Q: Which surface of the target does this binder cover? The target is the beta subunit of nitrile hydratase from Rhizobiaceae, perhaps one domain of it, and the binder is a 66-residue minibinder.
Target sequence: MNTANLQLEGLIMAVAAISDTLVAKGVVTHQEIAAALGQAERAVDRDNDHELSDSNRAATLFPIRVLLLANEAAQRGKTFTFSDYAELVGKLT
Starting binder sequence: SEEEESSETKKTIYAVIAILSVIAAHTYSLLKKLDDDDDDDGEAKQIAKSLLQVVVNLLKVVLKKS

Predicted starting complex, target first:
Amino acid sequence: MNTANLQLEGLIMAVAAISDTLVAKGVVTHQEIAAALGQAERAVDRDNDHELSDSNRAATLFPIRVLLLANEAAQRGKTFTFSDYAELVGKLT
Amino acid sequence: SEEEESSETKKTIYAVIAILSVIAAHTYSLLKKLDDDDDDDGEAKQIAKSLLQVVVNLLKVVLKKS
């Protein structure tokens, strides 16, 4: 299970790198990435009242919020570590 | 040139589709492994489910651009 968490970390950061590449090549904008992820975030928030525990909700939001933060950093030309993004997500939840 | 630039964009889109498909397959495999372990925590499983949905949605966006 520690291996699964490391694999998820790697997969989340791979998605961030691919999103940044799409923006760099002009396929999408940072704003389009933020909008799609924001819609996903709001869908999870809306569902919280009916079915998800607080811990399950946080886990569902976690990759969405890491990717939102990574997209924001990329707008400033920066890339932080997974630990940096995870720490910030923990503060916001 | 415009024709050369358009060709590079299509190569990038095809490469991104291939990479996202691999990421989706890997995430799905990990989700099924986590699903088979009833005593494993639900946190990793929920993260995997959410990530898979994000990857599928991003793949849809890229496919519309191709």

A: It covers a mostly greasy surface built from several target helices. The binder lays two helices there. Helix 1 runs along target residues such as L8, L11, A14, V15, I18 and L22, using I13, V16, I19, L20, I23 and L30. Helix 2 puts I47 and L51 against L8, L11, I12, F62 and P63, while Q46 and S50 hydrogen-bond to T60 at a more polar edge. Near its end, K65 reaches V27. All of this is modelled: structures and binding outcomes here are computed, and none has been measured.

Q: Start with I47L, in helix 2. Is binding tighter or looser?

A: Looser, by prediction. I47 of the binder packs on the target's L8, A59, F62 and P63. L47 keeps L8, F62 and P63 but loses A59, and nearby L51 lets go of P63. The two side chains are equally greasy and equal in size, so the likely problem is shape: leucine branches at a different point and seems to fill this pocket less well. The starting design remains the current lead.

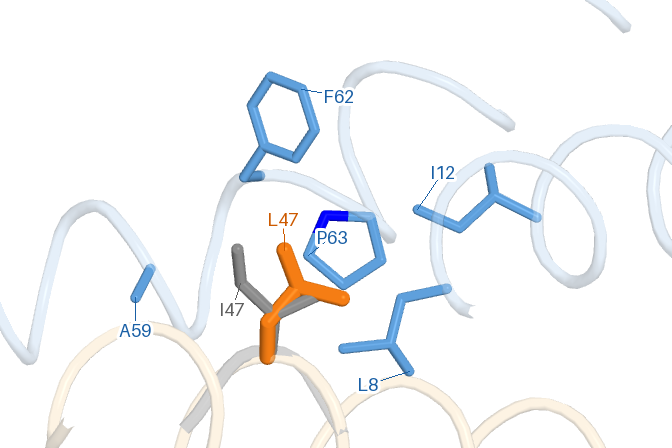
I47L in close-up, with the old side chain gray, the new one orange and target residues L8, I12, A59, F62 and P63 in blue. Throughout, dashed lines are the polar contacts of just the one model drawn; some don't hold up in repeat predictions, and the text doesn't count them.

Q: Does I23L+L51Q, one change in each helix, improve complementarity with the target?

A: No, binding is predicted to worsen. I23 packs on A14 and V15; L23 keeps A14 but trades V15 for I18. L51 packs on L11, I12 and P63; Q51 keeps I12 and gains a hydrogen bond to the backbone of L11. That bond probably doesn't repay putting a polar side chain among greasy neighbors, though the two changes can't be judged separately. The lead is unchanged.

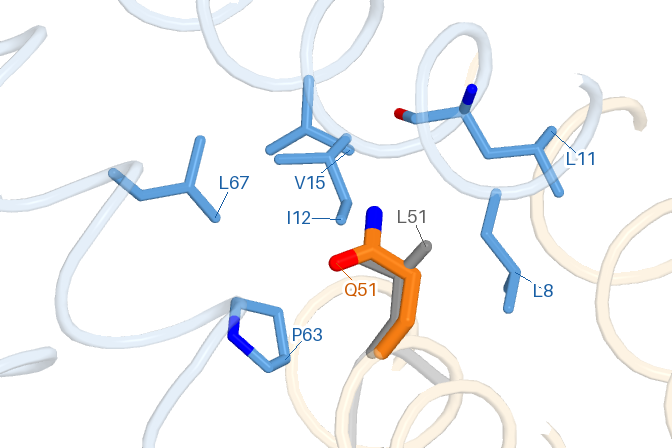
L51Q in close-up, beside target residues L8, L11, I12, V15, P63 and L67.

Q: Does L20I+L51T raise, lower or preserve binding?

A: It lowers it, according to the prediction. On helix 1, residue 20 packs on the target's I18 as either leucine or isoleucine. On helix 2, T51 only grazes I12 and P63, where L51 packs on both and on L11 as well. I23 also loses V15, while K65 gains V28. Threonine is smaller and more polar than leucine, which may explain the loss, but L20I came along with it. The lead stays as it was.

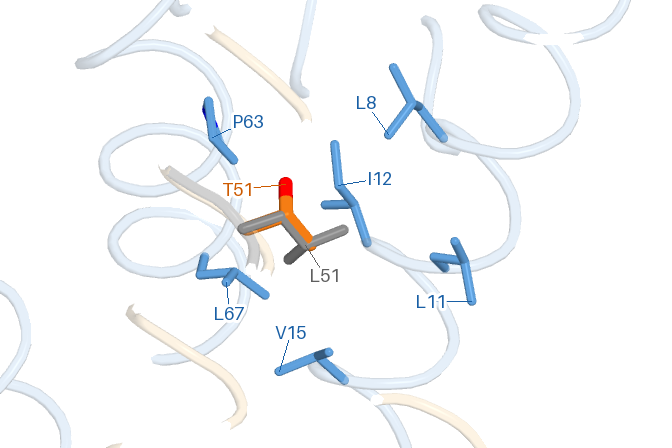
L51T in close-up, beside target residues L8, L11, I12, V15, P63 and L67.

Q: Is the H26I variant a weaker or stronger partner for the target?

A: Apparently neither; the predicted binding is about the same. Residue 26, on helix 1, packs on L11 as histidine and as isoleucine. Elsewhere K65 drops its hydrogen bond to the backbone of V27. A greasy side chain suits L11, but here it seems to add little beyond what histidine already supplies. The change is not kept.

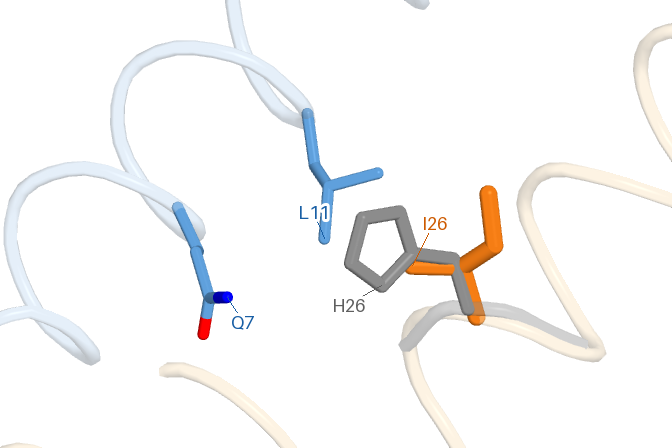
H26I in close-up, beside target residues Q7 and L11.

Q: What about A44W, early in helix 2: tighter or looser?

A: Neither, really, as far as the prediction can tell. A44 only grazes N5 and L8, whereas W44 packs on both and on E9. H26 gains a hydrogen bond to Q7, and E43 gains one to S55. Against that, I47 loses L8 and L51 loses P63. The large aromatic ring probably buys its new contacts at the expense of the greasy ones next door. The lead carries on without it.

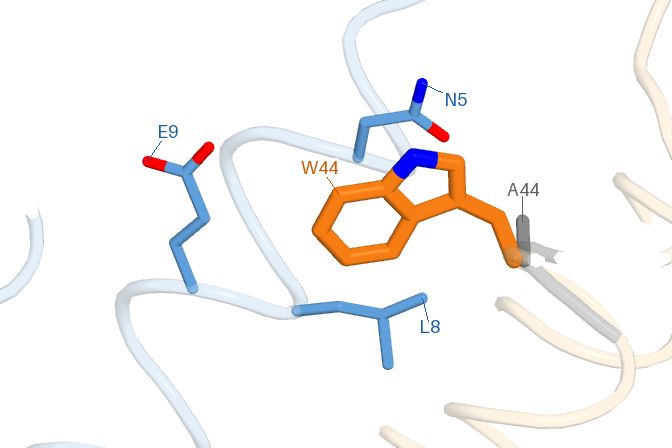
A44W in close-up, beside target residues N5, L8 and E9.

Q: Does L20M improve complementarity, this time with no second change?

A: No, predicted binding is unchanged. M20 still packs on I18, as L20 does. Around it, V16 loses I18, I23 loses V15 and K65 loses its bond to the backbone of V27, while K65 gains V28. Methionine is also greasy and similar in size, which fits a neutral result. L20 stays in the lead.

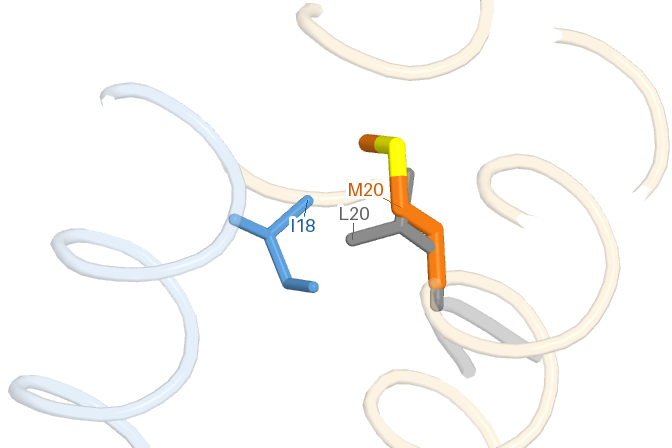
L20M in close-up, beside target residue I18.

Q: Does E43V, at the start of helix 2, raise, lower or preserve binding?

A: It preserves it, by prediction. E43 packs on A59; the shorter V43 merely grazes A59 and S55. K65 also loses its bond to the backbone of V27. Losing the glutamate's charge costs nothing noticeable, so that charge probably isn't doing much for the starting design. E43 stays.

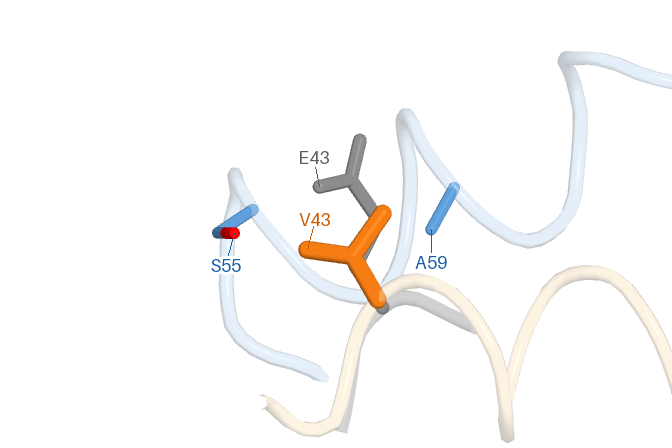
E43V in close-up, beside target residues S55 and A59.

Q: Is V16A, on helix 1, a weaker or stronger partner?

A: Stronger, it appears from the prediction. V16 packs on I18 and L22; the smaller A16 keeps only L22. V62 loses L22 too, and K65 loses its bond to the backbone of V27. The listed contacts therefore don't explain the gain. V16A is carried forward, and the starting design with this change becomes the current lead.

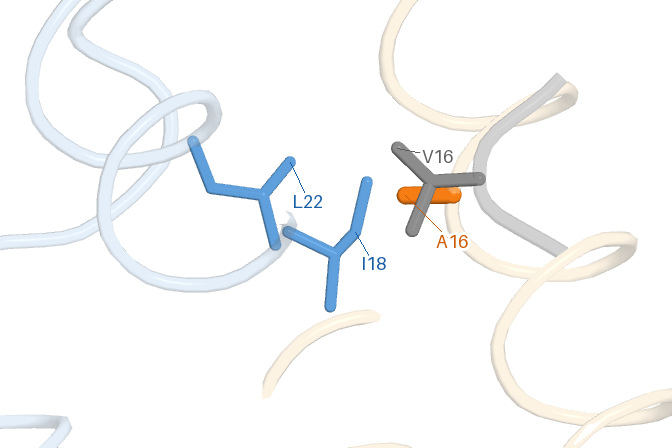
V16A in close-up, beside target residues I18 and L22.

Q: On that new lead, L34W changes the loop between the helices. Tighter or looser?

A: Looser, the prediction says. L34 barely meets A4, while W34 packs on A4 and L8. In exchange, L30 loses A4. The bulky ring seems partly to replace a contact that L30 already made, though that alone may not account for the drop. L34 stays.

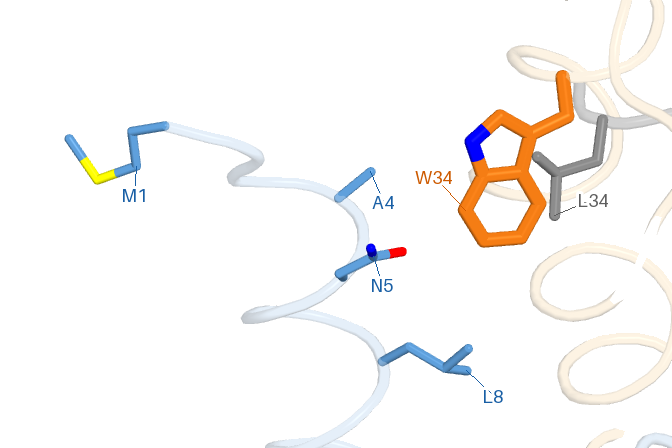
L34W in close-up, beside target residues M1, A4, N5 and L8.

Q: Does E43M improve complementarity?

A: No, binding is predicted to stay about the same. In the current lead E43 only grazes A59, and M43 packs on it properly. One extra greasy contact with a small alanine is probably worth little here. The lead keeps E43.

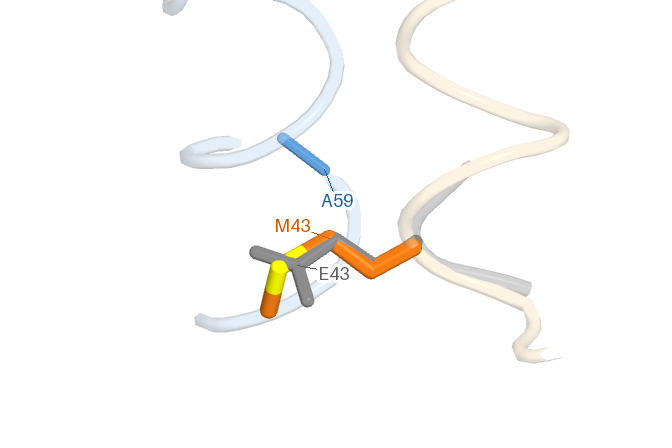
E43M in close-up, beside target residue A59.

Q: Does L20Y+S50N raise, lower or preserve binding?

A: It lowers it, by prediction. Y20 keeps I18 and adds L22 and a hydrogen bond to S19. S50 packs on T60 and P63 and hydrogen-bonds to the backbone of T60; N50 keeps that bond and T60 but swaps P63 for V44 and I64. Q53 and V54 gain contacts, yet Q46 loses N56, A59 and its hydrogen bond to T60. The loss around Q46 may outweigh the gains, and neither change can be blamed alone. The lead is unchanged.

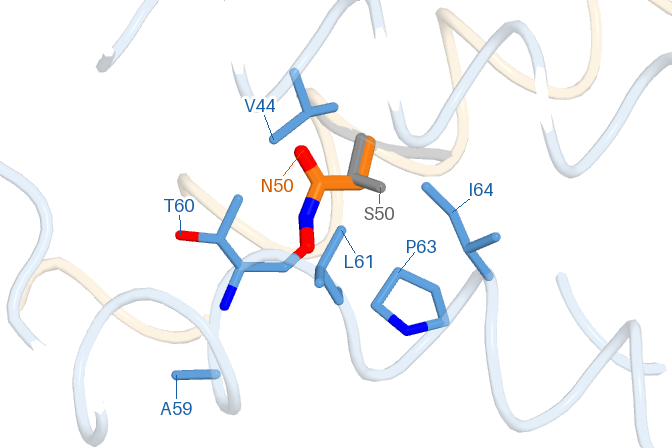
S50N in close-up, beside target residues V44, A59, T60, L61, P63 and I64.

Q: Is T27I+S50L a weaker or stronger partner?

A: Weaker, it appears, and by a large predicted margin. Residue 27, on helix 1, only grazes L11 before and after. L50 packs on V44, T60, P63 and I64, but the hydrogen bond from S50 to the backbone of T60 is gone, since leucine can't make one. I23 loses A14 and V15, and Q46 loses N56. N57 and Q53 pick up contacts with A36 and A40. The missing bond is a plausible cause, but the pair was only tried together. The lead stays put.

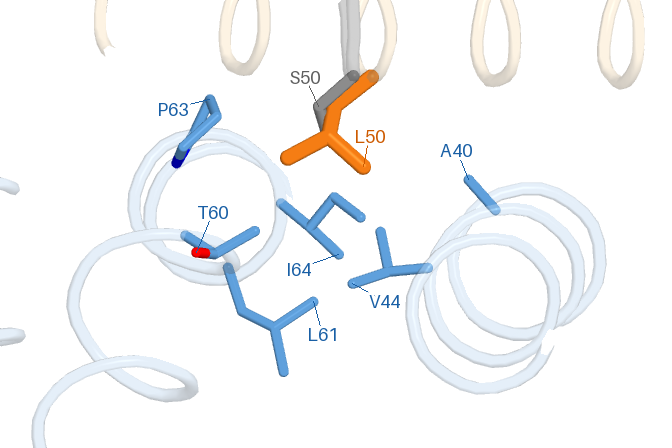
S50L in close-up, beside target residues A40, V44, T60, L61, P63 and I64.

Q: D40P+N57Q pairs a loop change with one in helix 2. Tighter or looser?

A: Tighter, by prediction. Residue 40 has no steady target contact as aspartate or proline. N57 has none either, but Q57 packs on A36, Q39 and A40. Q53 gains A40 and A43, E43 gains a hydrogen bond to S55, and L30 loses A4. Glutamine's longer side chain probably helps it reach the target, but the proline may contribute as well. Both changes join V16A in the current lead.

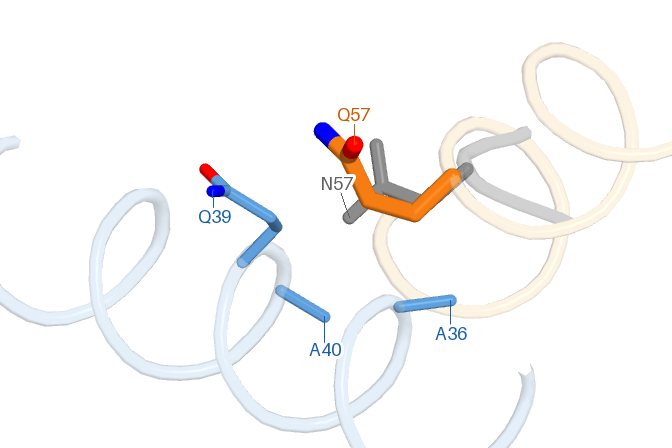
N57Q in close-up, beside target residues A36, Q39 and A40.

Q: Does I19Q+D35E improve complementarity with that lead?

A: No, predicted binding is unchanged. Residue 19, on helix 1, packs on I18 as isoleucine or glutamine. Residue 35, in the loop, has no steady contact either way, and L30 gains A4. Glutamine's chain can evidently still lie against I18, which may be why the swap is tolerated. Neither change is kept.

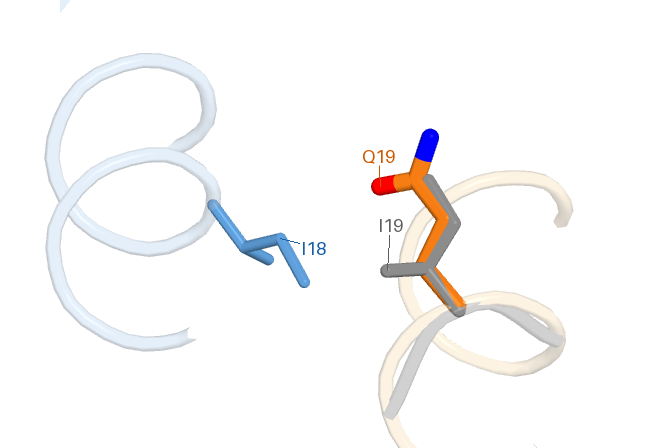
I19Q in close-up, beside target residue I18.

Q: Does L30I+Q46R raise, lower or preserve binding?

A: It preserves it, as predicted. I30 keeps Q7 and L8 and adds A4. R46 still packs on N56 and A59 but loses the hydrogen bond to T60. E43 loses S55 and A59, and I47 loses A59, while A48 gains L8 and V54 gains L67. Gains and losses may simply cancel. The lead is unchanged.

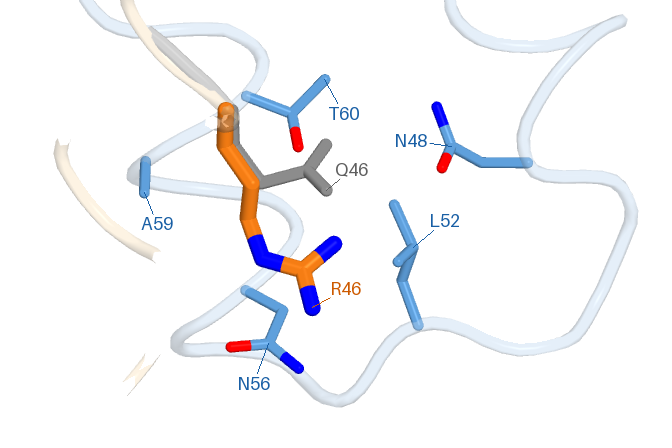
Q46R in close-up, beside target residues N48, L52, N56, A59 and T60.

Q: Is E43D+Q53K, both in helix 2, a weaker or stronger partner?

A: Apparently neither, on the prediction. D43 keeps its hydrogen bond to S55, adds one to N56, and packs on S55 and A59. K53 gives up A40 but keeps A43 and V44, and forms a salt bridge with D47. Such a bridge at an exposed edge often adds little, because both charges must give up water. The lead holds.

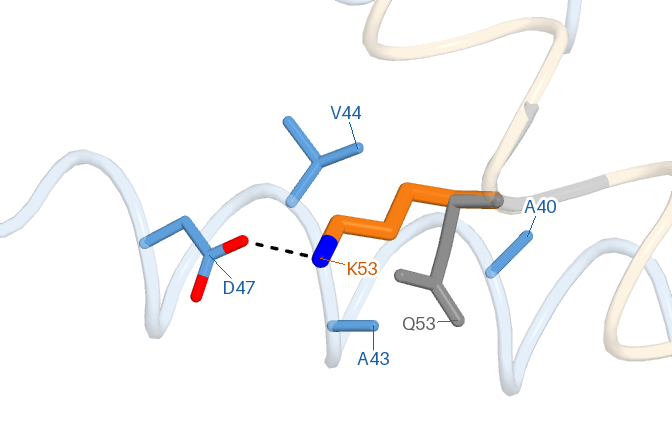
Q53K in close-up, beside target residues A40, A43, V44 and D47.

Q: And Q53E+V55A: tighter or looser?

A: Neither, really, by prediction. E53 packs on A40, A43 and V44 just as Q53 does. V55 barely grazes V15, and the smaller A55 loses even that. With so little contact altered, a neutral result is unsurprising. Neither change is adopted.

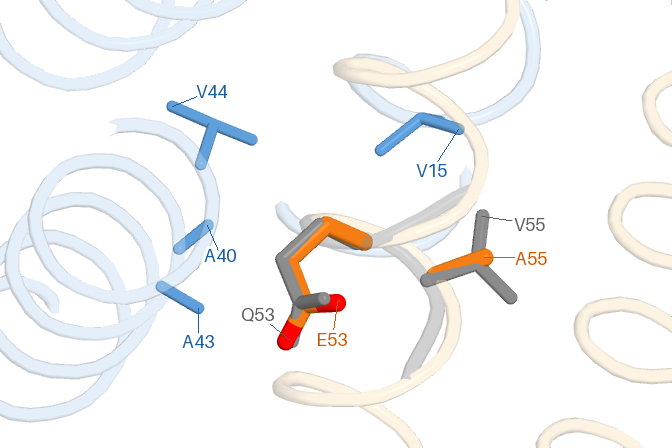
Q53E and V55A in close-up, beside target residues V15, A40, A43 and V44.

Q: Which design stands as the best, then?

A: The starting binder with V16A, D40P and N57Q, predicted to bind better than the start. In its model, K65 also forms a salt bridge with E32.
Final binder sequence: SEEEESSETKKTIYAAIAILSVIAAHTYSLLKKLDDDDDPDGEAKQIAKSLLQVVVQLLKVVLKKS

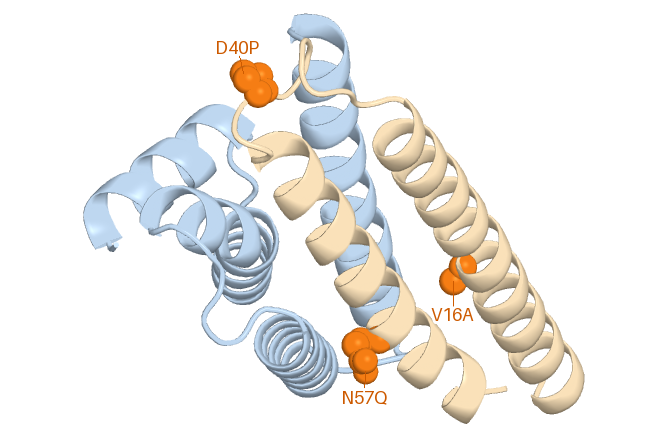
The whole final complex, with the target pale blue, the binder pale orange and the side chains that differ from the start shown as orange spheres.

Q: What does this target want from a binder?

A: The predictions favor a greasy core with a few polar contacts at its edge. At 47, keep isoleucine; even leucine is predicted to cost binding. At 51, leucine looks best, since both polar replacements accompany losses, though each came with another change. At 50, a small side chain that bonds to the backbone of T60 seems wise: asparagine and leucine both sit in losing pairs, leucine in the worst one. Position 16 favors small alanine over valine, for reasons the contacts don't show. At 57, glutamine reaches the A36 to A40 stretch, but shares its credit with D40P.

Other positions are forgiving. Residue 20 tolerates methionine, and 43 accepts valine or methionine; 19, 26 and 53 also take substitutions without a clear predicted change. Avoid assuming that more contact means better binding: tryptophan at 44 adds contacts for no predicted gain, and at 34 it comes with a loss.